A phenylalanine is the only aromatic residue in the site considered here, a patch of helix, strand and loop on the large ribosomal subunit protein uL23 from Spirochaetota. The binder is a nanobody, numbered sequentially along its chain. Every structure and binding effect below is computed, not measured.

The target sequence is MRADQIIIEPVLSEKTNIAREGETKKYTFKVRMDSNKFQIKAAVKELFGVEVADCNVMIVKGKPKYSRGKGGSILGNTGDWKKAVVTLAKGASIQAIEGV

The starting nanobody is EVQLVESGGGLVQPGGSLRLSCAASGSVSSRGYMAWYRQAPGKGRELVAGIFSGGVLMYADSVKGRFTISRDNAKNTLYLQMNSLRPEDTAVYYCAFAPSPSLPSYSDWYWGQGTLVTVSS

That phenylalanine is the target's F48. The nanobody's F52 and P101 rest against it, and P101 also forms backbone hydrogen bonds with the target's Q95 and A96. This design is the current lead, and each new design mutates the lead of the moment.

Is the nanobody predicted to bind better with Y59M and S100Y? No, far worse. Its Y59 in CDR2 only grazes the target's L12, and its S100 in CDR3 only grazes F48. The variant has no reliable pose, which such light contacts do not explain.

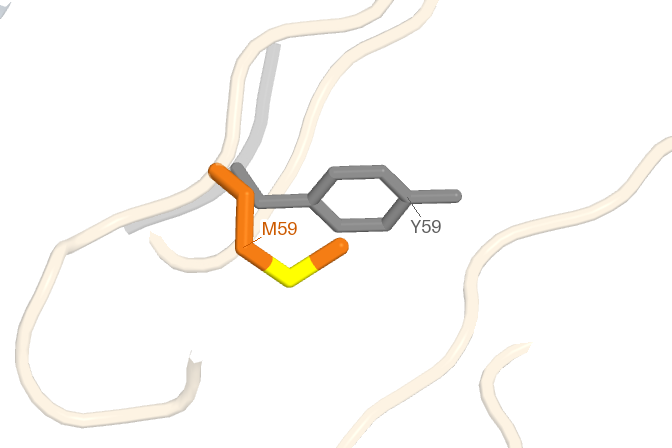
Y59M, with no target residue near enough to draw; close-ups show old side chains in gray, new ones in orange and target residues in blue. Throughout, dashed lines are the polar contacts of just the one model drawn; the discussion ignores those that don't recur across predictions.

Would you agree that Y33M with P101F makes a better binder? The prediction disagrees strongly. The nanobody's Y33 in CDR1 packs against the target's A96, and its P101 against F48. With both replaced, the model cannot place the binder. Proline's rigid ring may be what positions the backbone for its hydrogen bonds.

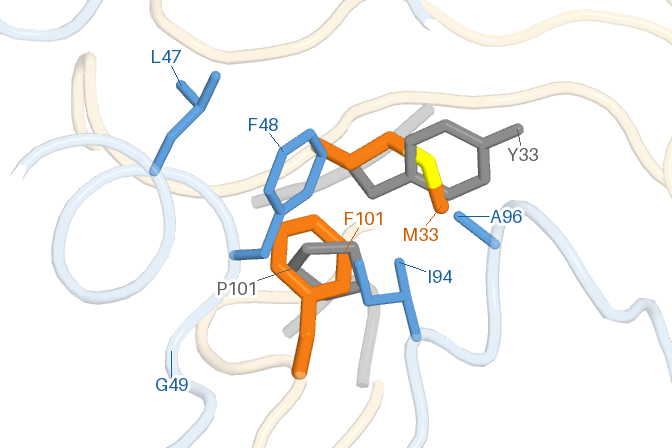
P101F and Y33M near the target's L47, F48 and A96.

What are P101L and Y106F likely to do to binding? Likely diminish it greatly. Leucine removes the proline ring, and phenylalanine removes the hydroxyl of the nanobody's Y106, a CDR3 residue hydrogen-bonded to the target's Q95 and the backbone of G99. No convincing pose remains, and either change could be responsible.

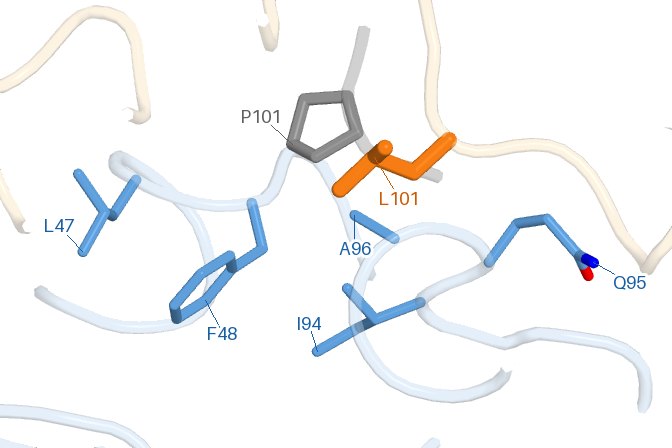
P101L laid onto the earlier design's pose, near the target's F48, Q95 and A96.

Say we put S53R and Y106P into the nanobody: gain, loss or no real change? A predicted gain. In CDR2, R53 lies against the target's L47, which serine hardly reached. P106 gives up the tyrosine's hydrogen bonds but packs against the target's Q95 and V100, and the nanobody's W109 and W111 now reach V100 too. Its S102 loses a hydrogen bond to the F48 backbone. Added nonpolar contact seems to outweigh the lost bonds, and this design, with both mutations, becomes the current lead.

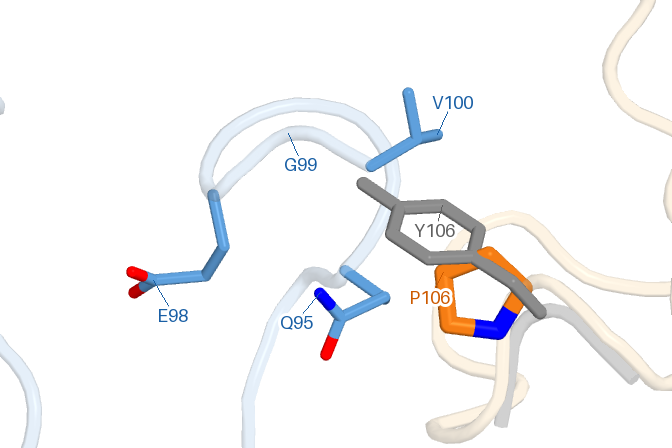
Y106P beside the target's Q95, G99 and V100.

Could V56H and S102Y cost the nanobody some grip? Yes, the predicted grip loosens sharply. Its V56 in CDR2 sits against the target's D4 and L47, while S102 skims F48, G49, V50 and S93 through Q95. The variant finds no settled position, perhaps because two rings crowd spaces that held small side chains.

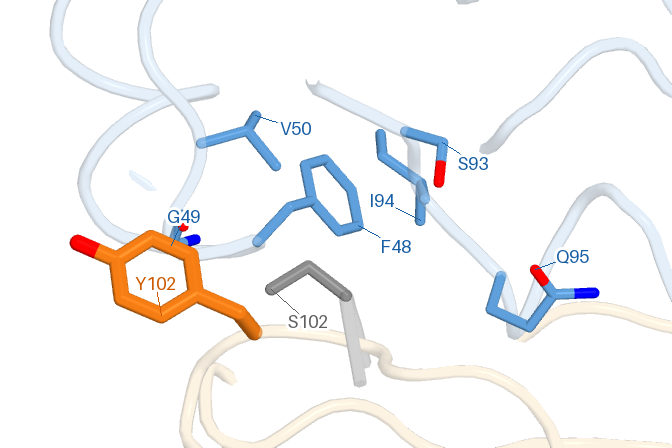
S102Y laid onto the earlier design's pose, near the target's F48, G49, V50 and Q95.

Does modelled binding improve with F52V and P104W? No, it falls a long way. The nanobody's F52 in CDR2 spans the target's F48 and A96, whereas P104 in CDR3 only brushes Q95. One mutation shrinks a contact residue and the other swaps a loop proline for bulk. No dependable pose results.

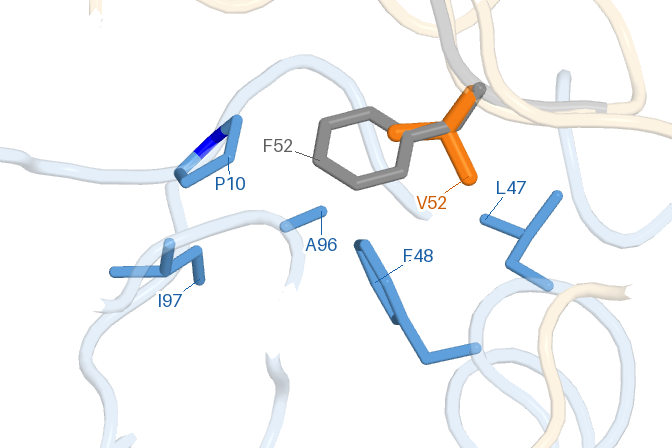
F52V near the target's L47, F48, A96 and I97.

Is it fair to claim that F52V with V56I beats the current lead? No, it is predicted to bind far worse. The nanobody's V52 keeps the target's F48 but loses A96, while I56 adds I7 to D4 and L47. Elsewhere, the nanobody's M58 trades L12 for A96, W109 loses A96, and S102 regains its hydrogen bond. Valine is probably too short to bridge F48 and A96, though I56 may share the blame.

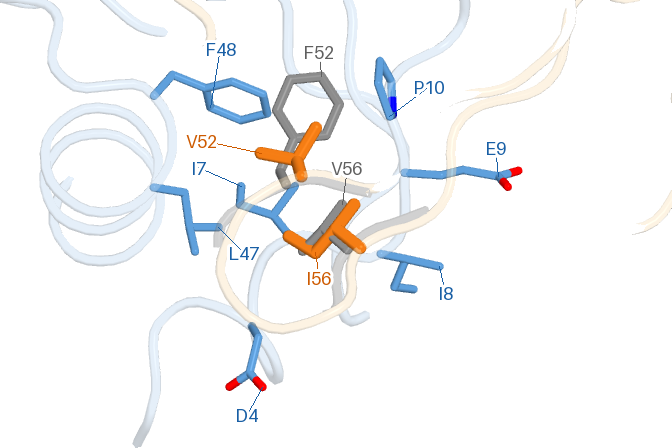
V56I and F52V near the target's D4, I7, L47 and F48.

What should we expect from R53L and V56K? A large predicted drop in binding. Both nanobody positions touch the target's L47 in the current lead, and the variant cannot be placed with confidence. Lysine might seem a match for the target's acidic D4, but it also puts a charge where valine covered a leucine.

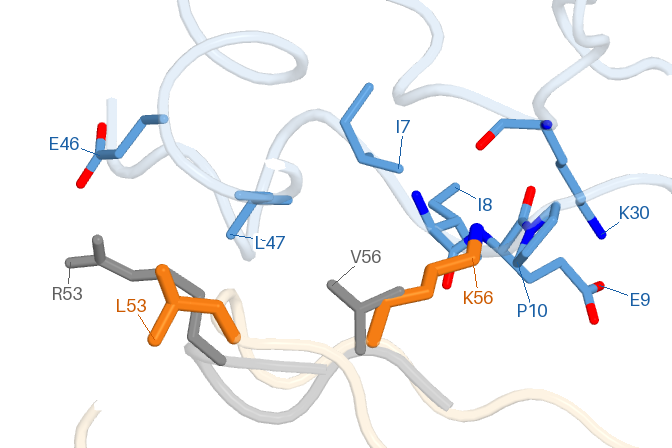
V56K and R53L laid onto the earlier design's pose, near the target's I7, E9, E46 and L47.

Suppose the nanobody carries P101Q and P104H: does it gain or lose? It loses heavily in the prediction. Q101 keeps no steady contact, so the proline's packing and backbone bonds are gone, and H104 only skims the target around F48 and Q95. The nanobody's L103 picks up F48 and its M58 picks up A96, but R53 leaves L47. Removing two prolines plausibly unsettles CDR3.

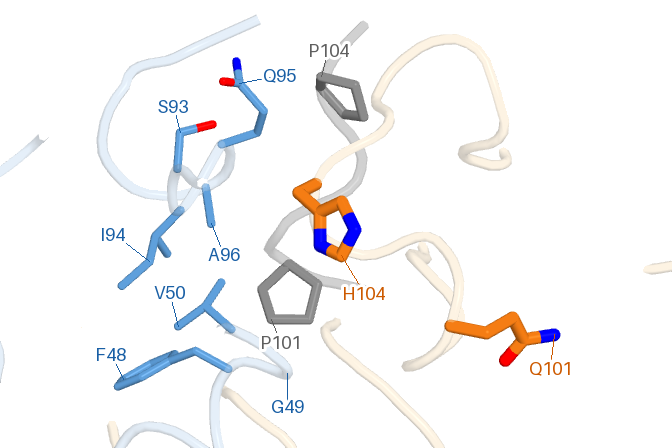
P104H and P101Q near the target's F48, Q95 and A96.

Might Y33N and F52Y weaken the nanobody's hold? Yes, the computed hold is much weaker, with no trustworthy pose. Both original rings lean on the target's A96. Asparagine takes one ring away and tyrosine adds a hydroxyl to the other, and either could suit this nonpolar patch poorly.

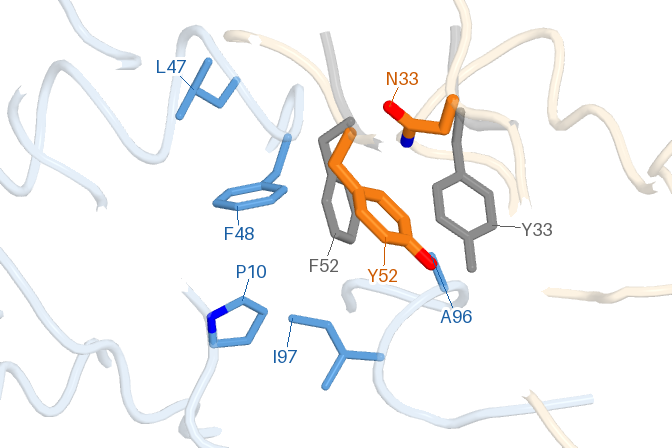
F52Y and Y33N laid onto the earlier design's pose, near the target's F48, A96 and I97.

Is binding predicted to be better with V56Y and P104Q? No, far worse, and the binder's position becomes uncertain. Tyrosine may be too large for the place the nanobody's V56 fills beside the target's D4 and L47. Its P104 scarcely meets Q95, so any cost there may lie in loop shape.

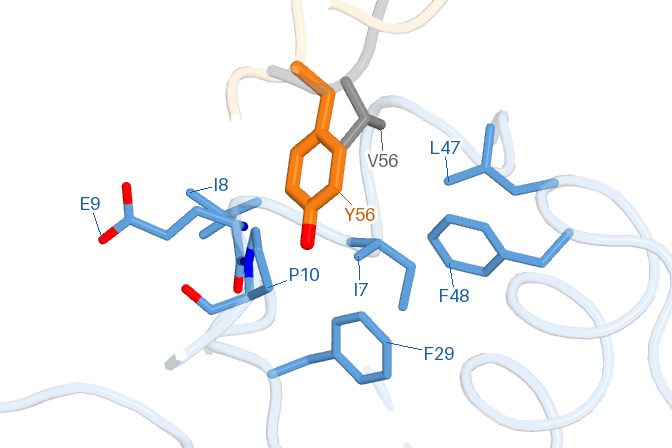
V56Y near the target's I7, P10, L47 and F48.

Would you accept that Y33T with P106Y is an improvement? The model finds it far worse and yields no clear pose. Threonine removes the nanobody's ring from the target's A96, and tyrosine replaces the proline on Q95 and V100. The starting design holds a pose with Y106, so suspicion leans toward Y33T, though it is not tested alone.

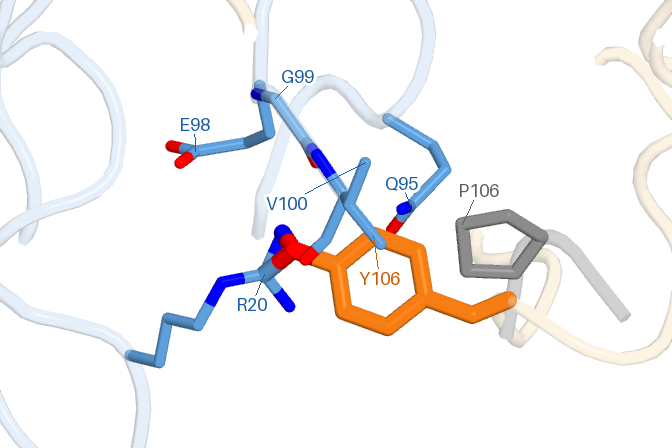
P106Y beside the target's Q95, G99 and V100.

How are F52H and P104R likely to affect binding? They likely diminish it severely. Histidine keeps a ring at nanobody position 52, but a smaller, more polar one for the target's F48 and A96, while arginine replaces the proline near Q95. The model settles on no pose, leaving the two effects unresolved.

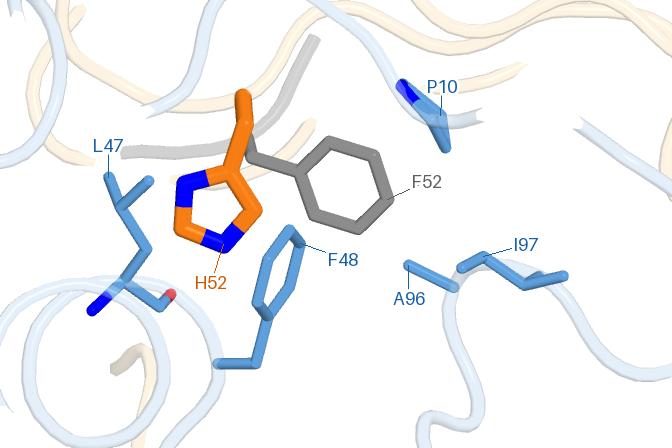
F52H near the target's L47, F48, A96 and I97.

Say we introduce M58W and S102Y: gain, loss or neither? A large predicted loss, without a credible pose. The nanobody's M58 in CDR2 lies among the target's P10, L12 and I97, where a flexible chain may fit better than a rigid double ring. Tyrosine again adds bulk where the nanobody's S102 skims the surface.

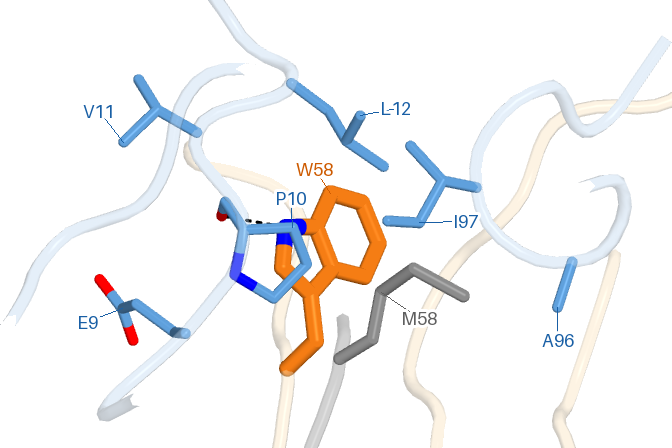
M58W near the target's P10, L12 and I97.

Could R53F and S102H cost the nanobody any grip? Yes, the predicted grip loosens. Its F53 only brushes the target's E46 and L47, whereas arginine packed against L47. H102 hydrogen-bonds to the target's F48 backbone and presses on G49 and V50, yet these new contacts bring no net benefit. The current lead stands.

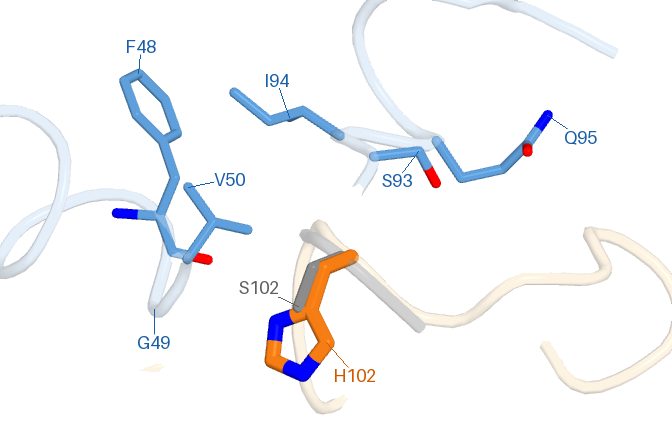
S102H near the target's F48, G49 and V50.

Does the nanobody bind better in the model with R53F and G54K? Yes, better. F53 now packs against the target's E46 and L47. In CDR2, G54 hardly touched the target's D4, but K54 lies along D4 and L47 and forms a salt bridge with E46. Lysine suits a leucine flanked by acids, offering a nonpolar stem and a positive tip. Since R53F appears in both this design and the previous one, its partner probably makes the difference. Both mutations are kept.

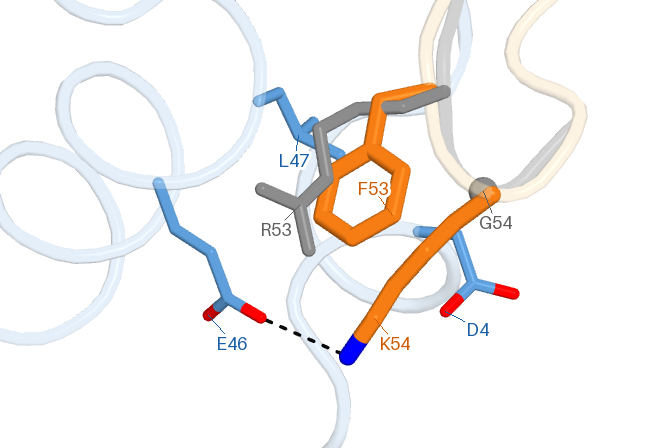
R53F and G54K beside the target's D4, E46 and L47.

This design is the best overall. It differs from the start by S53F, G54K and Y106P, has a confidently modelled interface, and is predicted to bind far better.

Its sequence is EVQLVESGGGLVQPGGSLRLSCAASGSVSSRGYMAWYRQAPGKGRELVAGIFFKGVLMYADSVKGRFTISRDNAKNTLYLQMNSLRPEDTAVYYCAFAPSPSLPSPSDWYWGQGTLVTVSS

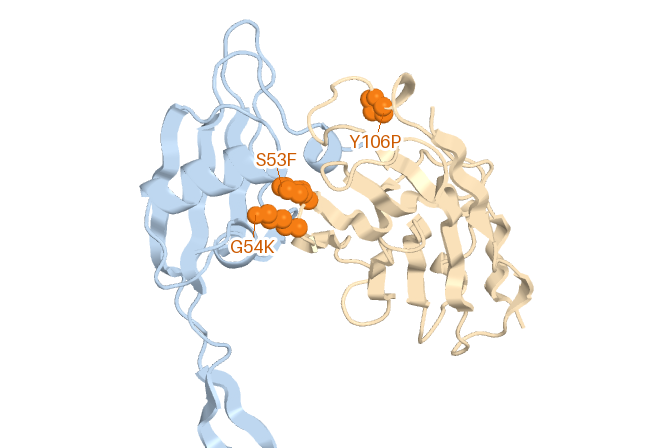
The final complex, with the target pale blue, the binder pale orange and the side chains that differ from the start as orange spheres.

The predictions favor a nonpolar core with complementary charges at its edges. Over the target's F48 and A96, they favor the nanobody's aromatic Y33 and F52, together with P101 and its backbone bonds to Q95 and A96. Around the target's D4, E46 and L47, they favor a ring at 53, a long positive side chain at 54 and a compact valine at 56. The nanobody's flexible M58 covers P10, L12 and I97, and its framework K64 pairs with E9. The target's V100 gathers the nanobody's P106 and W109, along with framework residues Y37, R45 and W111.

The predictions disfavor designs that replace the nanobody's Y33, F52, V56, P101 or P104, or that put rings at 58 or 102. Because every mutation comes paired with another, these are warnings about combinations, and the cost of each single change remains an inference.